# Side-chain replacements in a minibinder for an oomycete target

The target was the Mon2/Sec7/BIG1-like dimerisation and cyclophilin-binding domain-containing protein from Peronosporaceae.

Target sequence: MDFLRLLSADLHALRGEAKRKYPVVKEAVDRALETLPALQQQYAALLRVEGRAPGPGHPLFKSESVLRPFLLACNHTNASHKILVLALASIQRLVSWDAIDPASVGSILRVLQIQAEKNSHVDVQVKLLQTLLQLVTLAYEDKKDGEETPTRRTEISQSATGERFG

Starting minibinder: SSEEEEEARAERSARYRYSLSMAFSGLRELEEIAEGSDPEAKRRREEAIEDAADAVYAAMELLREELEEEEEEDEEDDED

Predicted starting complex, target first:
Amino acid sequence: MDFLRLLSADLHALRGEAKRKYPVVKEAVDRALETLPALQQQYAALLRVEGRAPGPGHPLFKSESVLRPFLLACNHTNASHKILVLALASIQRLVSWDAIDPASVGSILRVLQIQAEKNSHVDVQVKLLQTLLQLVTLAYEDKKDGEETPTRRTEISQSATGERFG
Amino acid sequence: SSEEEEEARAERSARYRYSLSMAFSGLRELEEIAEGSDPEAKRRREEAIEDAADAVYAAMELLREELEEEEEEDEEDDED
Repeated sequence: MDFLRLLSADLHALRGEAKRKYPVVKEAVDRALETLPALQQQYAALLRVEGRAPGPGHPLFKSESVLRPFLLACNHTNASHKILVLALASIQRLVSWDAIDPASVGSILRVLQIQAEKNSHVDVQVKLLQTLLQLVTLAYEDKKDGEETPTRRTEISQSATGERFG
Repeated sequence: SSEEEEEARAERSARYRYSLSMAFSGLRELEEIAEGSDPEAKRRREEAIEDAADAVYAAMELLREELEEEEEEDEEDDED
């Protein structure tokens, strides 16, 4: 199970799309990639000491420096729909793993609202709706925590993909 | 007439943007209600969550309707 490996892949994908076009985003990705080895070492140390891997919501994963490149991409004046879709998909992964510091939720909402107001591309609008639905889902107080199958989240996520628009 | 169709699309677009705006307002309200241990704050939080969910679902429905209308227009163009 490698949330950190998937996160690394997200950062590399964003880096590739941002490379020559969005140097501020690329630099933020490089800063985030520099922090990953330390996070991986802390993950391994916690697993060794506690006998269990840290799971969703663990403070280890709530790194603002990891979130920042995706927010910068969403806040970029001339962001293409391709980089926006990549950044939003990565934000969705962070949300689904409860890897967002509560203090950062306002920043996420602000960049989502900026793009909702100025971007008419359908793929971006779909991703915005999916992300908003995820945030609503996290706000639900579903007391089936420790639940093996959070069915309600799955149904909401499928609605956000358009398969359940009806 | 095409003027009536353009006005209908503009109205749906305005309703879509309004629903999105309501979703954002609801989610920001949730941030401000949290941390209260007050029973009334818990009730207001649940209502804000439901309002935000309703707004997101309304926006999804309006987007779905726009996509279906575009599909119908393509089919009519093929027949004409």

None of these binders was made or assayed, so every structure and outcome here is a prediction.

## Trial 1: Ala34Lys

Per the model, Ala34Lys probably lowered affinity for the target. Position 34 sat in a binder loop, where neither alanine nor lysine kept a steady hold on the target, so the contacts leave this loss unexplained. The starting design remained the parent sequence, the one on which the next replacement was made.

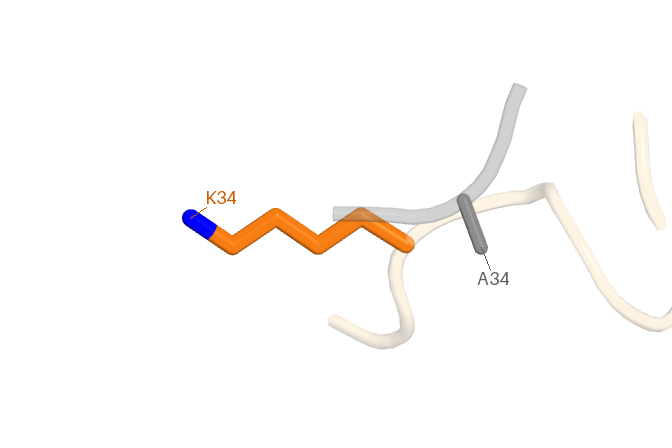
Ala34Lys has no target residue near enough to draw; in the close-ups, the old side chain is gray, the new one orange and target residues blue. Throughout, dashed lines are the polar contacts of just the one model drawn; the text counts only contacts that most of the models share.

## Trial 2: Asp54Arg

The Asp54Arg change was predicted to hurt binding badly. Asp54, on the binder's second helix, had no steady partner in the parent sequence, yet with arginine there the binder could not be placed reliably on the target. Perhaps the reversed charge was unwelcome near basic target residues. We set it aside.

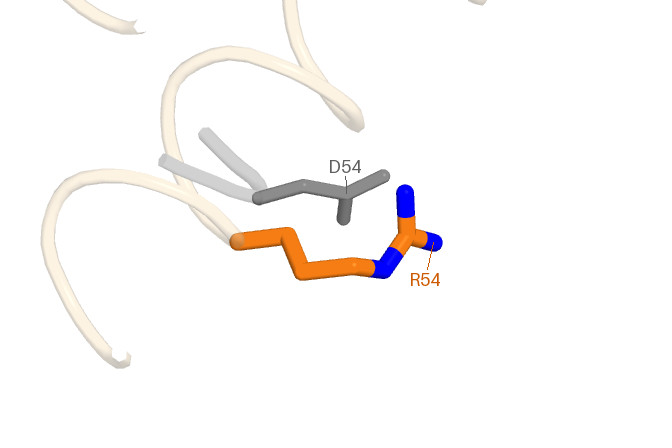
Asp54Arg, with no target residue close enough to appear.

## Trial 3: Arg28Val

After Arg28Val, the binder was expected to lose affinity relative to the parent sequence. From the first helix, Arg28 had made a hydrogen bond to the target's Gln113. Valine, short and nonpolar, could not make that bond and only grazed the target's Leu109. It apparently offered too little in return, and arginine stayed.

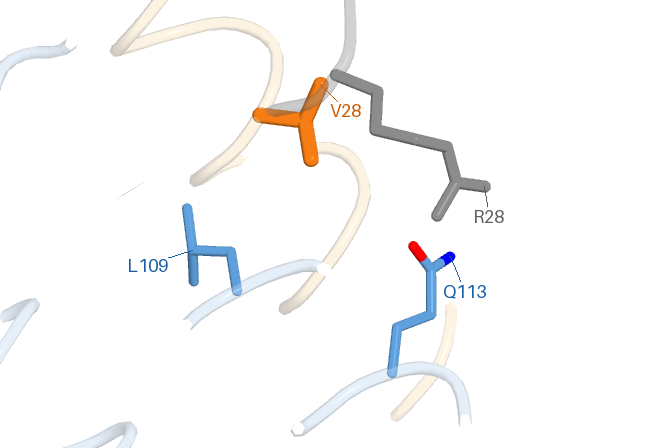
Arg28Val beside target residues Leu109 and Gln113.

## Trial 4: Tyr16Ser/Leu30Phe

The model indicated that Tyr16Ser/Leu30Phe probably lowered affinity sharply. Both positions lay on the first helix. Tyr16 had hydrogen-bonded to the target's Gln125 and rested against it and Leu129, while Leu30 had only brushed the target's Ala139. The variant had no dependable binding mode and was dropped. Losing the tyrosine ring is a plausible cause, but so is crowding by phenylalanine, and we cannot separate them.

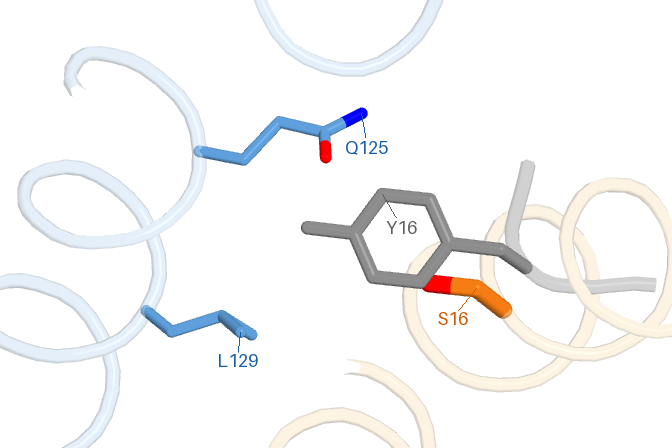
Tyr16Ser with the target's Gln125 and Leu129.

## Trial 5: Leu63Ala

The Leu63Ala change helped predicted binding. Leu63, on the second helix, had leaned on the target's Val126 and Leu129, whereas alanine kept just a light touch on Leu129. Elsewhere, the binder's Val56 gained contact with the target's Leu132. Why would a smaller side chain help? Possibly trimming it let the helix settle more comfortably, and alanine also favors helical structure. This variant became the parent sequence.

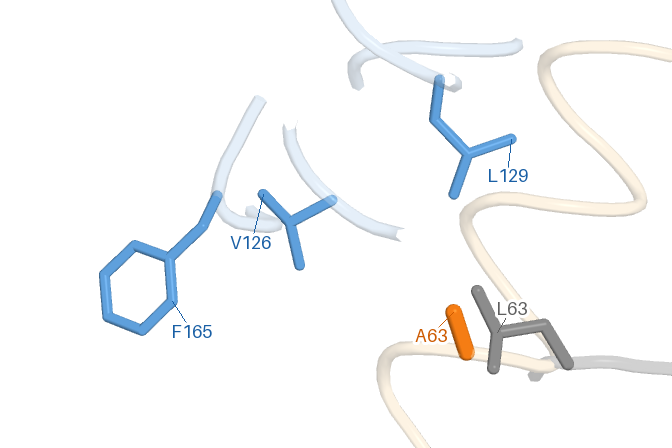
Leu63Ala near the target's Val126, Leu129 and Phe165.

## Trial 6: Arg28Phe

With Arg28Phe, the binder showed a computed gain in affinity over the parent sequence. Arginine had lain against the target's Leu109 while bonding to Gln113. Phenylalanine gave up that bond and lay against Leu109 and Arg110, although the contact between binder Val56 and target Leu132 lapsed.

Now recall the valine at this position. Both replacements removed the hydrogen bond, but only phenylalanine supplied a broad surface, which suggests that reach and packing mattered more here than the bond itself. We carried Phe28 forward alongside Ala63.

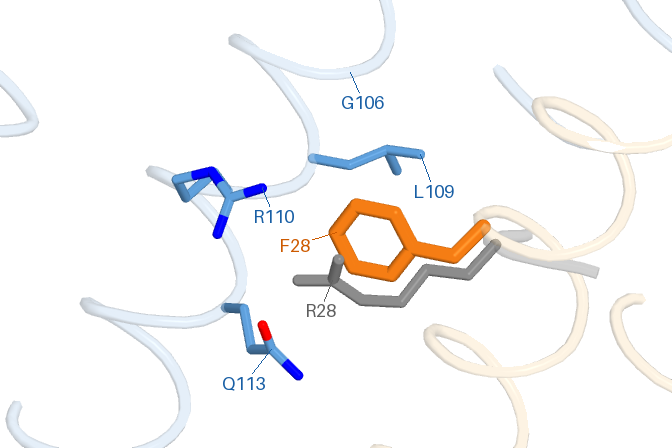
Arg28Phe among target residues Gly106, Leu109, Arg110 and Gln113.

## Trial 7: Glu66Gln

According to the model, Glu66Gln probably left affinity about where it was. Neither side chain at this second-helix position engaged the target steadily, so removing the charge seemingly cost little and bought little. The parent sequence kept its glutamate.

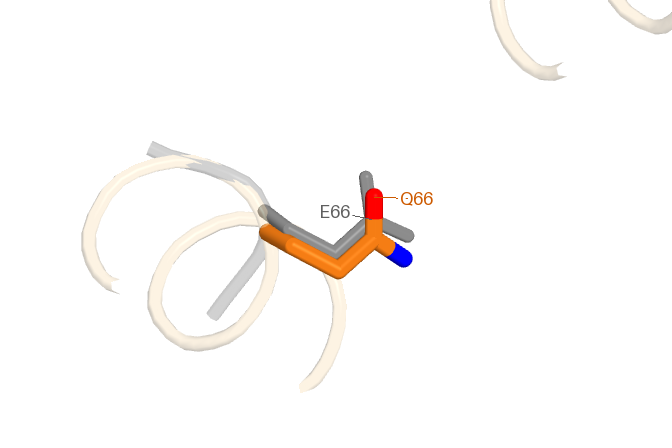
Glu66Gln, with no target residue within drawing range.

## Trial 8: Leu20Asp/Glu50Arg

The Leu20Asp/Glu50Arg change did severe harm to predicted binding. Leu20, on the first helix, had lightly touched the target's Ala116, Gln125, Leu129 and Leu132. Glu50, on the second, had grazed the target's Lys143. The variant could not be positioned with any assurance and was discarded. Aspartate would put a charge into a largely oily patch, and arginine would set a positive charge beside a lysine. Either could have been responsible, or both.

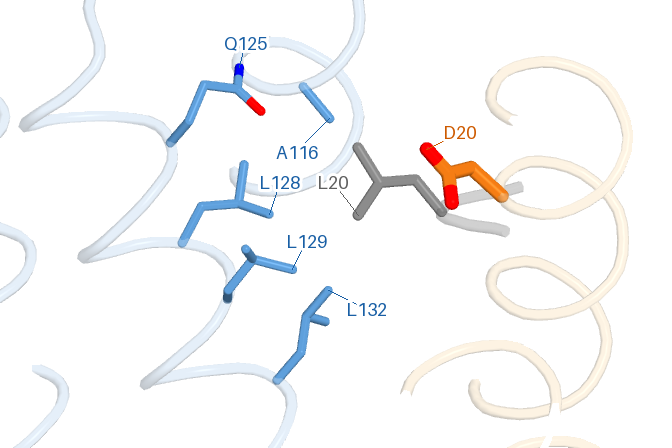
Leu20Asp, laid onto the parent sequence's pose, with the target's Ala116, Gln125, Leu128, Leu129 and Leu132.

## Trial 9: Ala53Gly

After Ala53Gly, modelled affinity fell below that of the parent sequence. Ala53, on the second helix, had sat against the target's Arg152, while glycine made only faint contact with the target's Val136. Removing the methyl group probably left a small gap, and glycine's flexibility may have loosened the helix. Alanine stayed.

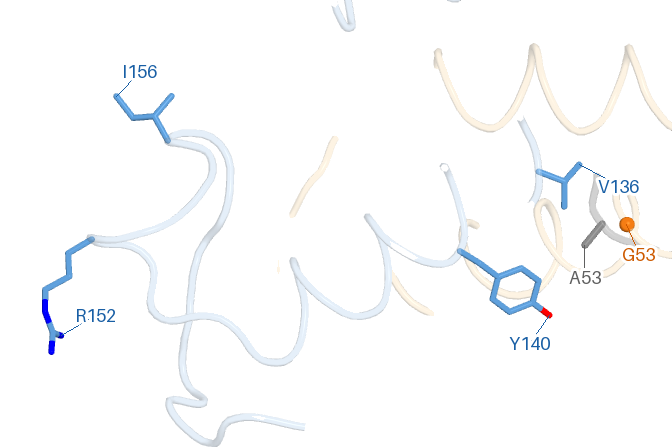
Ala53Gly with target residues Val136, Tyr140, Arg152 and Ile156.

## Trial 10: Glu31Asp/Tyr57Leu

Per the model, Glu31Asp/Tyr57Leu probably made no real difference to affinity. On the first helix, aspartate touched the target's Val105 just as glutamate had. On the second, Tyr57 had contacted the target's Glu155 and Ile156, with a hydrogen bond to the Ile156 backbone; leucine retained only Glu155.

Other contacts shifted too. The binder's Leu27 and Val56 reached the target's Leu132, and its Glu50 bonded to Tyr140, while its Glu46 parted from Lys143. Gains and losses may have cancelled, and neither replacement was kept.

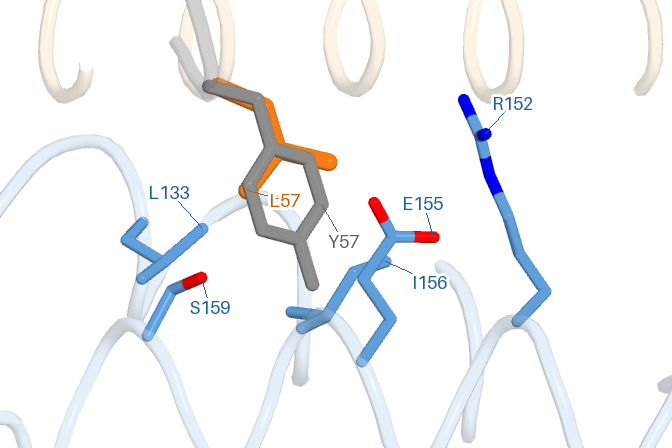
Tyr57Leu near the target's Leu133, Arg152, Glu155, Ile156 and Ser159.

## Trial 11: Asp54Glu

The Asp54Glu change was computed to be roughly neutral for binding. In the current parent sequence, Asp54 formed a salt bridge with the target's Arg152. Glutamate held no steady contact, though the binder's Ala53 picked up the target's Tyr140. Taken with the earlier arginine, this suggests that the sign of the charge mattered more than that particular bridge. Aspartate remained.

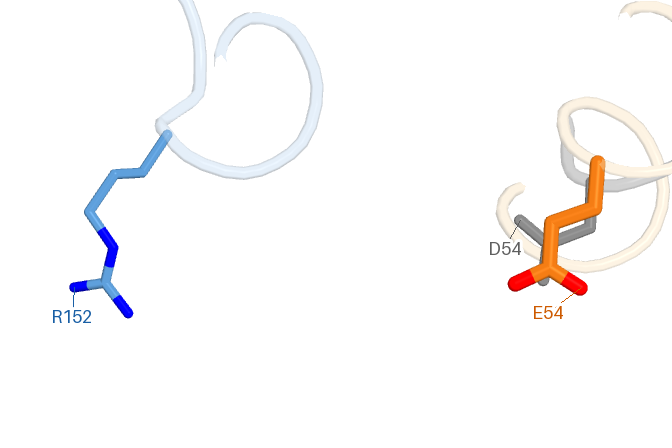
Asp54Glu and the target's Arg152.

## Trial 12: Phe24Trp

After Phe24Trp, the binder was expected to lose a great deal of affinity. Phe24, on the first helix, had nestled among the target's Leu112, Gln113, Ala116 and Leu132. With tryptophan, no trustworthy complex emerged. The larger double ring probably did not fit a pocket that phenylalanine already filled, and we kept Phe24.

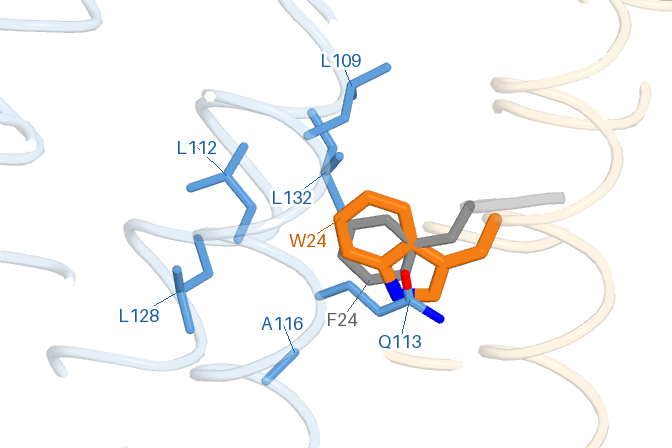
Phe24Trp amid target residues Leu109, Leu112, Gln113, Ala116, Leu128 and Leu132.

## Trial 13: Ala53Leu

In the model, Ala53Leu probably cut affinity steeply. Alanine had fitted against the target's Arg152, but leucine left the binder's placement uncertain. Since glycine had also fared worse, this position appeared to want a methyl group and have room for little more. The parent sequence stood.

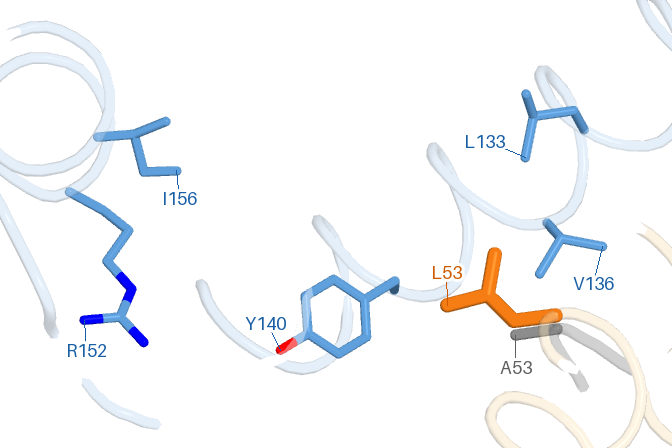
Ala53Leu with the target's Leu133, Val136, Tyr140, Arg152 and Ile156.

## Trial 14: Ile49Phe

The Ile49Phe change was predicted to damage binding heavily. Ile49, on the second helix, had pressed against the target's Ala139, Tyr140 and Lys143. The phenylalanine variant found no convincing position on the target. A rigid ring was likely too long or too flat for the space, so isoleucine stayed.

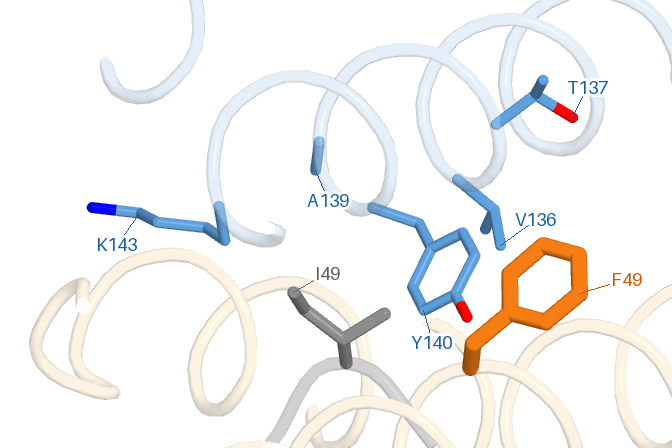
Ile49Phe beside target residues Val136, Thr137, Ala139, Tyr140 and Lys143.

## Trial 15: Tyr57Leu/Leu67Ile

After Tyr57Leu/Leu67Ile, predicted affinity rose above that of the parent sequence. Leu57 again kept the target's Glu155 and gave up Ile156, including the backbone bond. Farther along the second helix, Leu67 had only skimmed the target's Val122 and its loop residues Arg164 and Phe165; isoleucine settled against them. The binder's Glu50 gained packing and a hydrogen bond with the target's Tyr140, and its Val56 regained Leu132.

Isoleucine's branching may have suited that corner. However, neither replacement was tried alone, so the credit belongs to the pair, and both were kept.

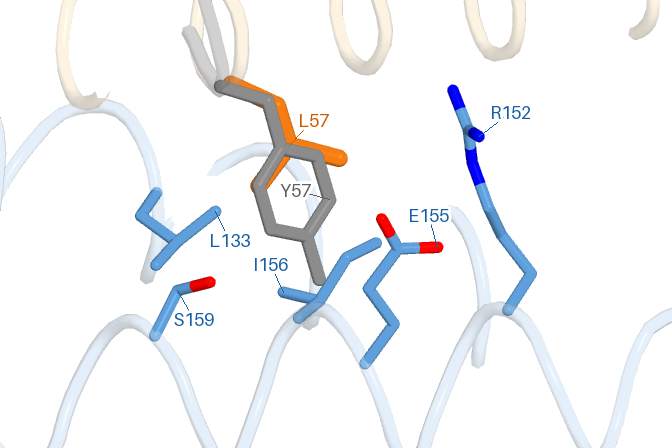
Tyr57Leu with target residues Leu133, Arg152, Glu155, Ile156 and Ser159.

## What this target wants from a binder

The best design carried Arg28Phe/Tyr57Leu/Leu63Ala/Leu67Ile. It had a confidently modelled interface and was predicted to bind far better than the starting design.

Final minibinder: SSEEEEEARAERSARYRYSLSMAFSGLFELEEIAEGSDPEAKRRREEAIEDAADAVLAAMELAREEIEEEEEEDEEDDED

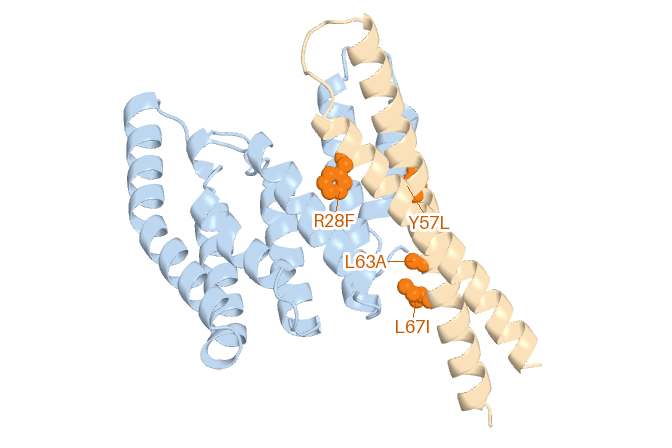
The final complex, with the target pale blue, the binder pale orange and side chains that differ from the start as orange spheres.

The predictions favored two helices presenting well-fitted nonpolar side chains. On the binder's first helix, Phe24 filled the pocket around target Leu112, Ala116 and Leu132, flanked by Leu20 and Leu27. Position 28 did best with a broad ring against target Leu109 and Arg110, and Tyr16 bonded to target Gln125 while covering Leu129.

On the second helix, the predictions favored isoleucine at 49 against target Ala139 and Tyr140, and alanine at 53 and 63. Val56 and Met60 covered the target's leucines at 129, 132 and 133, though neither was varied. Leu57 and Ile67 were favored as a pair. Acidic side chains at 50 and 54 complemented the target's Lys143 and Arg152.

The predictions argued against extra bulk at binder positions 24, 49 and 53, glycine at 53, valine at 28, and positive charge at 34 or 54. They also disfavored Tyr16Ser/Leu30Phe and Leu20Asp/Glu50Arg, each judged only as a pair.